The target is a putative DNA-binding protein from bacteria. Its binding site is a mostly helical surface toward the end of the chain, where methionine, leucine and valine side chains form a nonpolar patch bordered by lysines, a histidine and a loop asparagine.

Target sequence: MDAIPQETMRSFDTACLSSIKDLQPLEIKALREELNVSQSVFARYLNTSVSTVQKWESGAKRPSGMSLKLLNVVQKHGLKVLV

The starting design, a 94-residue minibinder: PSELQRVVAGFIKLLRNPRLLTVANVKGILRGLKKQLKERKDYAGAVDVAIQLARYAIQLKENGASAAKIKSYADDVAEFMEAMYDDVVAADSQ

Predicted complex (target, then binder):
Amino acid sequence: MDAIPQETMRSFDTACLSSIKDLQPLEIKALREELNVSQSVFARYLNTSVSTVQKWESGAKRPSGMSLKLLNVVQKHGLKVLV
Amino acid sequence: PSELQRVVAGFIKLLRNPRLLTVANVKGILRGLKKQLKERKDYAGAVDVAIQLARYAIQLKENGASAAKIKSYADDVAEFMEAMYDDVVAADSQ
């Protein structure tokens, strides 16, 4: 009975949900512009093609797998982690 | 488990145990990753990314960053490695 405080359940559920971060096309573009790099330079840092970055920013393709995680890492820590 | 799985698990172990996160150990993992992915040229860039991410973790440790910051960053790198492994396995199923 006294073992189920509301904040414990919400903390776990919230942490679980908040770790899932799809990035919308506008958010990817905003990230790149905040980092002040061109699409081609961004692609080089992420080891992907310029075409892929263009498709992410237009919404023609969604990042997934390791690409999505790498974008999240760069959003959190900046490009300095890749220099 | 496959050799790739073993190498990736070893890298994650280094990332989650900062005292093991040394240049020598990272170089050892790099050789293993390159060997296991040499037939997968589309992942050569992912190996380079993994190495750069690990170098930054070593810099944080050597520059005296807090244990919490090192752990948080190393966990992010470990998750990247898990995602890379999952991508490779998914591609092999194709």

All structures and effects on binding here are a computational model's estimates, plausible but not measured. The binder meets the site mainly through helices 3 and 4. Each mutant is made from the current lead, initially the starting design, and compared with it; edits carry forward only when a mutant takes over as lead.

The p.Tyr56Val/p.Tyr73Ile mutant replaces Tyr56, which rests against target Lys80 and Val81, and Tyr73, which meets target His77 and Val81. It is predicted to destabilize the complex greatly. No reliable pose emerges. The smaller side chains may leave target Val81 poorly covered, though neither edit can be blamed alone.

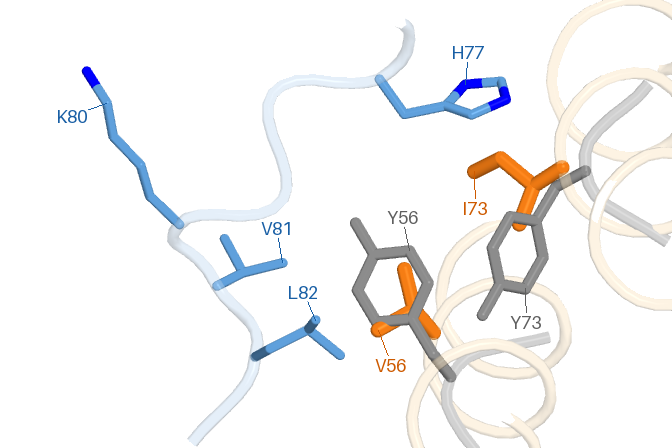
The p.Tyr56Val/p.Tyr73Ile edits near target His77, Lys80 and Val81, with old side chains gray, new ones orange and target residues blue. Dashes in these pictures mark polar contacts in a single prediction; the text follows the consensus of the predictions, so the two can differ.

In helix 4, p.Asp76Val changes an aspartate that forms salt bridges with target Lys69 and Lys76 and a hydrogen bond with target His77. Predicted binding is judged far worse. The binder cannot be placed with confidence, probably because valine offers these polar partners neither charge nor hydrogen bonding.

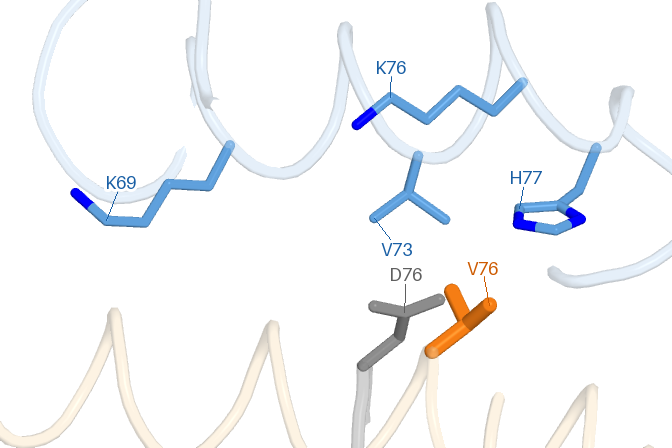
The p.Asp76Val edit among target Lys69, Lys76 and His77.

With p.Phe80Asp/p.Met84Phe, both original residues lie against target Met66, and Phe80 also reaches target Leu70. The expected change in binding is a large decrease. The pose becomes uncertain. Burying a carboxylate in the nonpolar patch is a likely cost, but the rigid ring at 84 could contribute too.

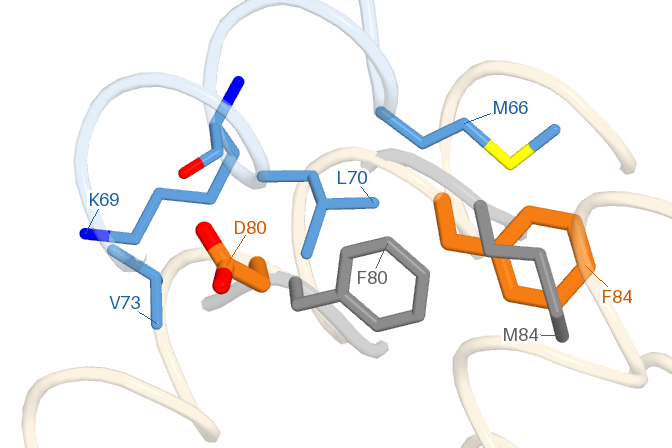
The p.Phe80Asp/p.Met84Phe mutant overlaid on the earlier pose, near target Met66 and Leu70.

The p.Asp76Thr edit puts a small hydroxyl-bearing residue in place of the acid facing target Lys69, Lys76 and His77. Computed affinity declines steeply from the current lead. There is no dependable model of the complex, which suggests that a hydroxyl cannot substitute for the negative charge.

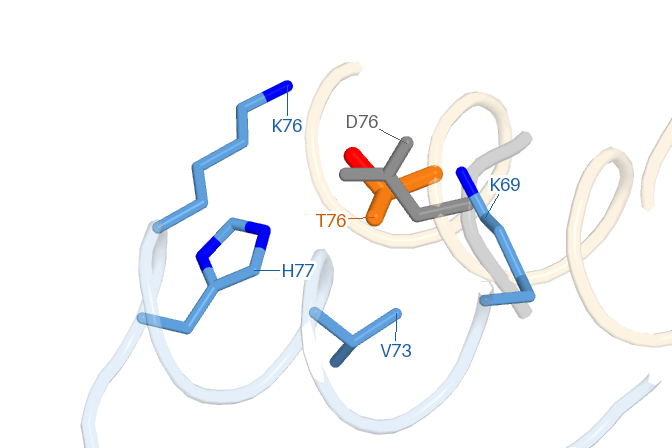
The p.Asp76Thr mutant on the earlier pose, with target Lys69, Lys76 and His77.

In helix 3, p.Gly45Thr adds a side chain where glycine only grazes target Asn47. The modelled interaction is weakened. Thr45 gains packing and a backbone hydrogen bond with that asparagine, while target Lys69 gains contact with binder Phe80 but loses its salt bridge to binder Asp76. The added bulk may shift the binder unfavorably.

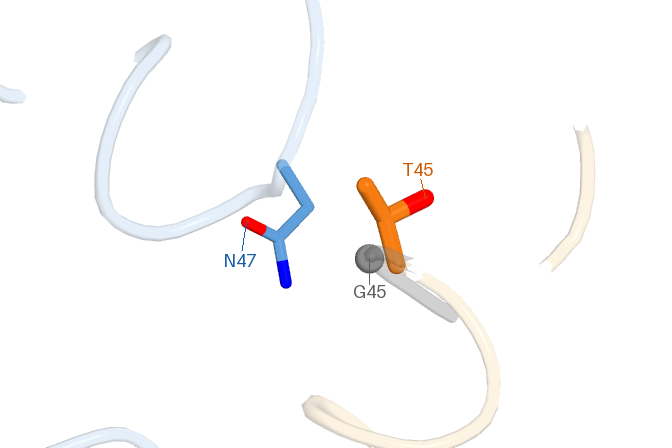
The p.Gly45Thr edit beside target Asn47.

The p.Leu53Gln mutant alters a leucine nestled against target Val81 and Leu82. The complex is predicted to be much less stable. No convincing pose is found, presumably because a polar amide sheds water here without finding hydrogen-bond partners.

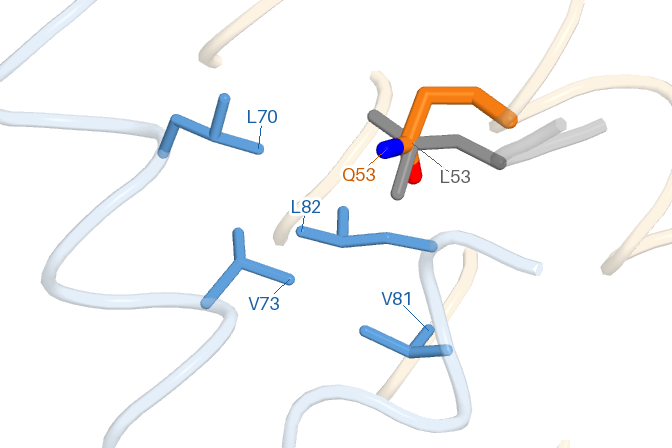
The p.Leu53Gln edit near target Leu70, Val81 and Leu82.

Next door, p.Gln52Lys replaces a glutamine that leans on target Leu82. Predicted binding is judged better, and this mutant becomes the current lead. Lys52 keeps that contact, and binder Gly45 gains a backbone hydrogen bond to target Asn47. The positive charge might favor the nearby carboxyl end of the target chain at Val83, although no salt bridge is seen.

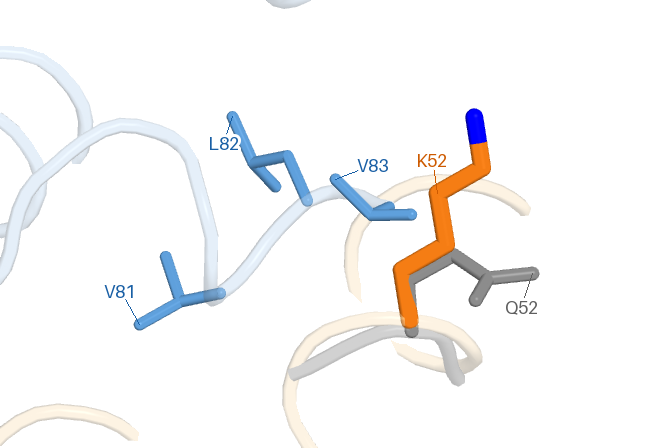
The p.Gln52Lys edit near target Leu82 and Val83, with the old binder laid onto the new pose.

The p.Tyr43Gly edit removes a loop side chain that touches target Met66. Essentially no change in binding is expected. Gly43 makes no lasting contact with the target, so the ring appears dispensable, perhaps because binder helix 4 also covers that methionine.

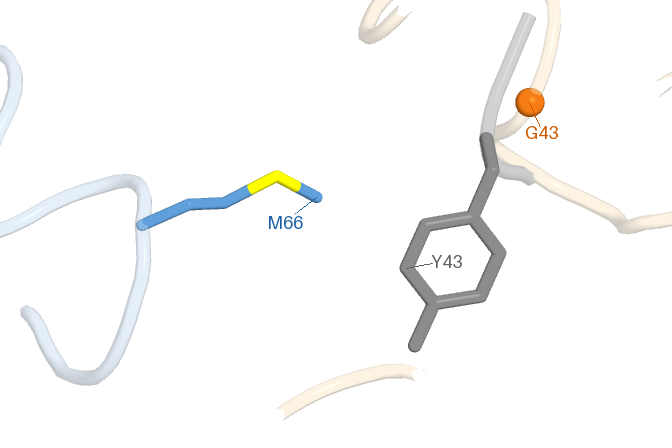
The p.Tyr43Gly edit beside target Met66.

In p.Ala46Val/p.Asp76Gln, the alanine sits against target Met66 and the aspartate engages target Lys69, Lys76 and His77. Predicted affinity falls far below that of the current lead. The binder's placement is unresolved. Loss of the charge would fit the other results at 76, though crowding by Val46 cannot be excluded.

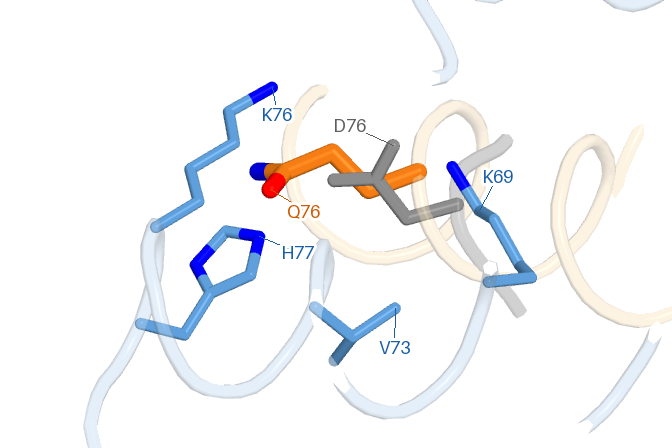
The p.Asp76Gln edit overlaid on the earlier pose, among target Lys69, Lys76 and His77.

The p.Val49Tyr/p.Lys52Ile mutant changes Val49, which in the current lead touches target Asn47 and Leu70, and Lys52, which touches target Leu82. The modelled interaction is greatly weakened. Without a trustworthy pose, an oversized ring at 49 and the lost charge at 52 both remain possible causes.

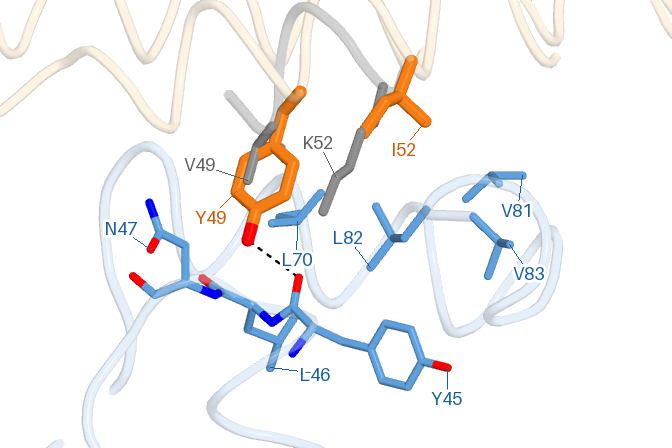
The p.Val49Tyr/p.Lys52Ile edits near target Asn47, Leu70 and Leu82.

The p.Tyr56Phe edit takes the hydroxyl off the ring lying against target Lys80 and Val81. It is predicted to leave the complex about as stable as before. Phe56 keeps the same partners, implying that the ring does the useful work.

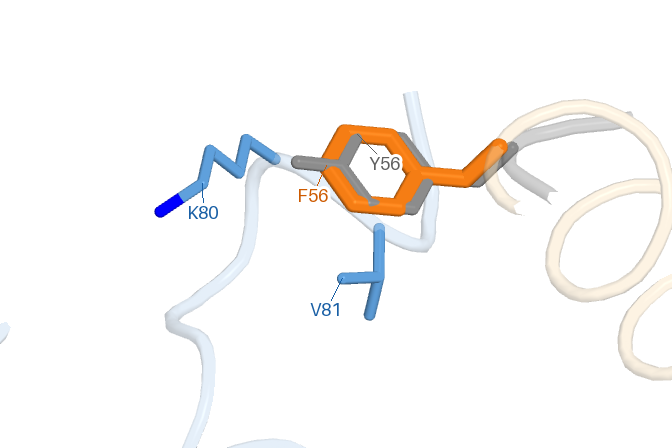
The p.Tyr56Phe edit with target Lys80 and Val81.

With p.Phe80Trp, a larger ring replaces the one covering target Met66 and Leu70. Predicted binding is judged roughly equivalent. Trp80 retains those contacts, reaches target Lys69 and hydrogen-bonds to the backbone of target Met66, while binder Leu53 picks up target Leu70. There seems to be room for the indole, but the extra contacts bring no evident gain.

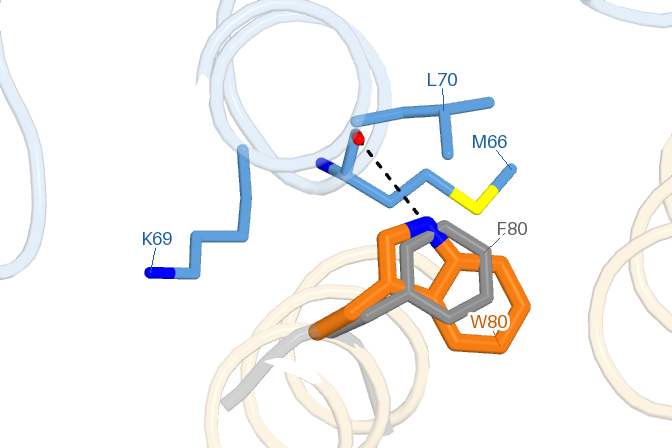
The p.Phe80Trp edit near target Met66, Lys69 and Leu70, with the old binder laid onto the new pose.

In p.Glu82Leu/p.Met84Arg, the glutamate only brushes target Thr14, whereas the methionine rests on target Met66. Computed binding decreases sharply. No pose is well supported. Arginine at a nonpolar contact is the likelier cause, but the edits are not tested separately.

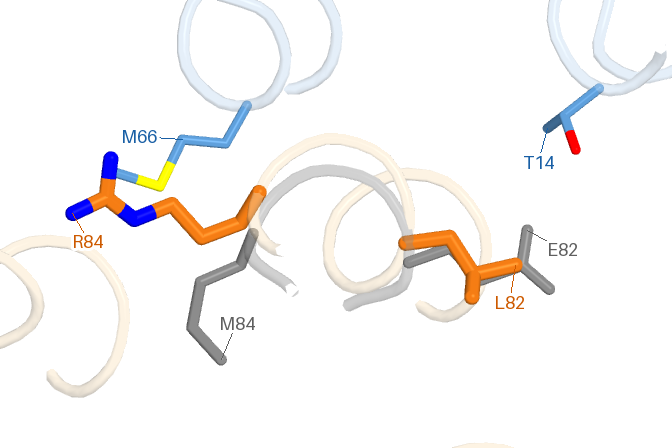
The p.Glu82Leu/p.Met84Arg mutant on the earlier pose, with target Thr14 and Met66.

The p.Asp48His/p.Val49Phe mutant changes an aspartate that skims target Asn47 and the valine against target Asn47 and Leu70. Predicted affinity declines from the current lead. His48 has no stable partner, while Phe49 spreads across target Leu46, Asn47, Leu70 and Leu82. Binder Lys52 and Phe80 gain contacts, but binder Tyr43 leaves target Met66, binder Leu53 leaves target Leu82, and binder Gly45 loses its hydrogen bond. The ring may win its place by displacing its neighbors.

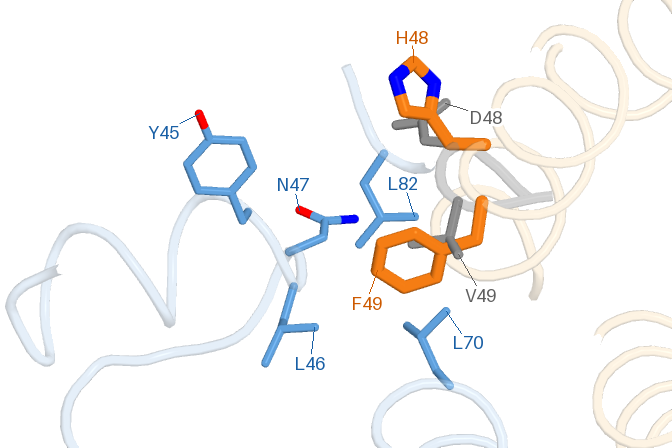
The p.Asp48His/p.Val49Phe edits near target Leu46, Asn47, Leu70 and Leu82.

The p.Asp48Thr/p.Val49Thr mutant edits the same pair, with Asp48 at the fringe of target Asn47 and Val49 against that residue and target Leu70. The modelled interaction is strengthened, and both edits join Lys52 in the current lead. Thr48 stays marginal, while Thr49 hydrogen-bonds to target Asn47 and still touches target Leu70. Binder Asp76 and Phe80 add packing against target His77 and Lys69, respectively; binder Tyr43 and Ala46 release target Met66, and binder Ser72 loses its hydrogen bond to target Lys76. Threonine, shaped like valine but partly polar, plausibly suits the edge of the patch at 49, although the edit at 48 may share the credit.

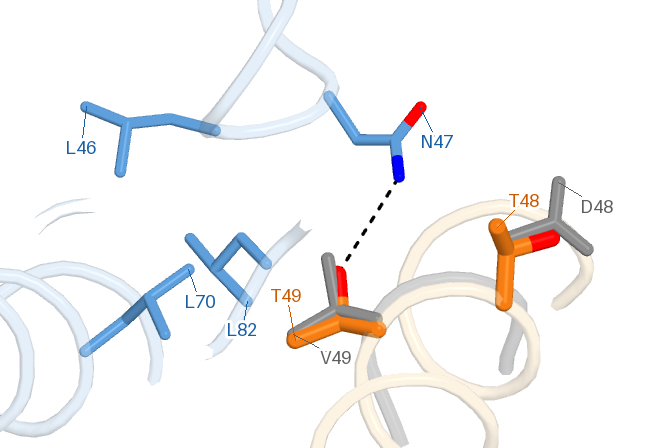
The p.Asp48Thr/p.Val49Thr edits near target Asn47 and Leu70.

In p.Tyr56Gln/p.Glu79His, the tyrosine lies on target Lys80 and Val81, and the glutamate touches and forms a salt bridge with target Lys69. The edits are predicted to destabilize the complex. Gln56 keeps only target Val81, and His79 contacts target Ile20 and Lys69 without the salt bridge. Either loss could account for the result.

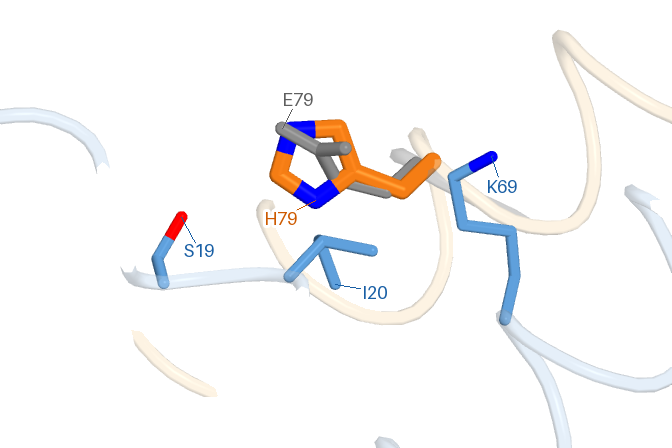
The p.Glu79His edit with target Ser19, Ile20 and Lys69.

The p.Tyr43Phe edit alters a loop residue that now has no consistent target contact. Predicted binding is judged about equal, so the current lead stands. Phe43 is likewise unengaged, and although binder Ala46 regains target Met66, this corner seems to matter little.

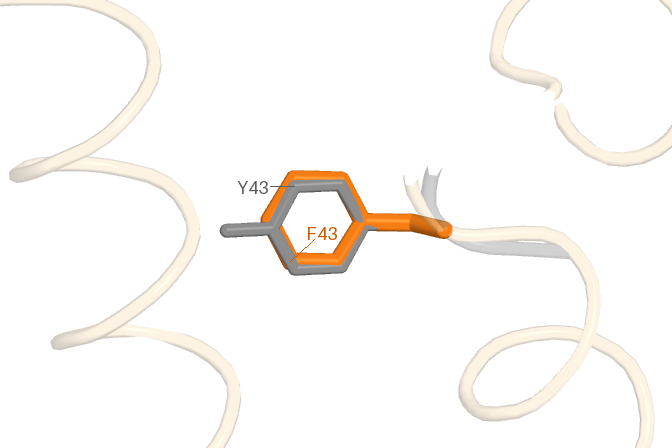
The p.Tyr43Phe edit, with no target residue near enough to draw.

With p.Lys52Met, an uncharged chain of similar length replaces the lysine against target Leu82. A large decrease in binding is expected. Met52 keeps that contact, binder Tyr43, Ala46 and Thr48 gain packing, and binder Asp76 loses its packing against target His77. These shifts hardly explain so large a drop, which may instead reflect the missing positive charge.

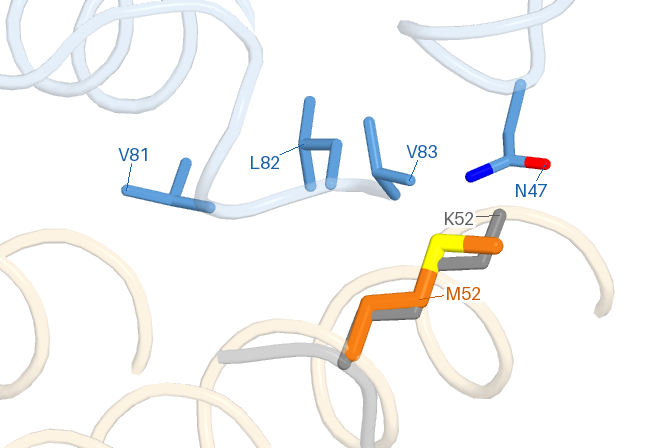
The p.Lys52Met edit near target Val81, Leu82 and Val83.

The p.Lys52Glu/p.Phe80Met mutant reverses the charge beside target Leu82 and replaces the ring over target Met66, Lys69 and Leu70. Computed affinity declines steeply. The complex cannot be modelled reliably. An acid at 52 would oppose the apparent preference for positive charge, but losing the aromatic surface at 80 may also hurt.

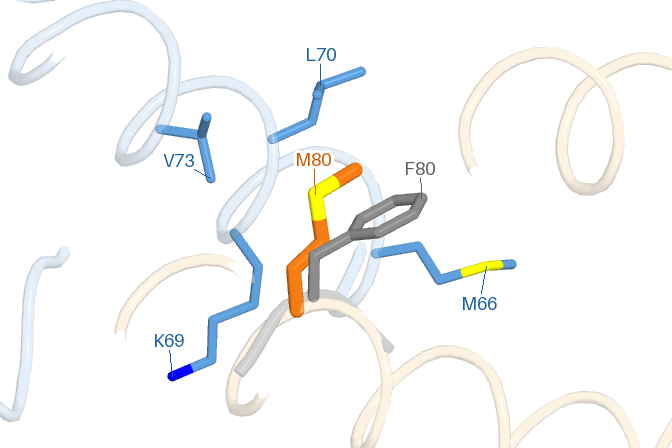
The p.Phe80Met edit overlaid on the earlier pose, near target Met66, Lys69 and Leu70.

The best design overall is p.Asp48Thr/p.Val49Thr/p.Gln52Lys, which has a confidently modelled interface and is predicted to bind far better than the starting design.

Its sequence: PSELQRVVAGFIKLLRNPRLLTVANVKGILRGLKKQLKERKDYAGAVTTAIKLARYAIQLKENGASAAKIKSYADDVAEFMEAMYDDVVAADSQ

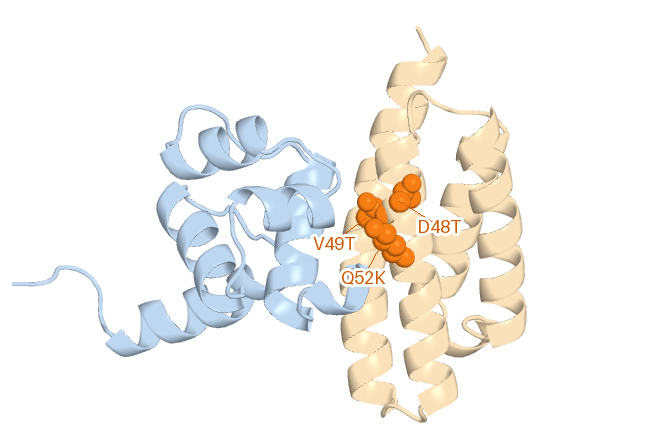
The final complex, with the target pale blue, the binder pale orange and side chains that differ from the start as orange spheres.

The predictions favor a binder that covers the nonpolar patch and complements its charged border. Binder Leu53 and aromatic rings at 56 and 73 surround target Val81, while an aromatic at 80, supported by Ala83 and Met84, covers the area around target Met66. Phenylalanine serves about as well as tyrosine at 56, and tryptophan about as well as phenylalanine at 80. At the border, the favored binder residues are Asp76 facing target Lys76 and His77, Lys52 beside target Leu82, and probably Glu79 facing target Lys69. Position 49 appears to suit a small side chain that can hydrogen-bond to target Asn47, though the evidence there, as at 48, 73, 79 and 84, comes only from paired edits. Binder position 43 is tolerant. The predictions argue against neutralizing 76, removing the positive charge at 52, making 53 polar or enlarging 45, and, less certainly, against large rings at 49 and charges at 80 or 84.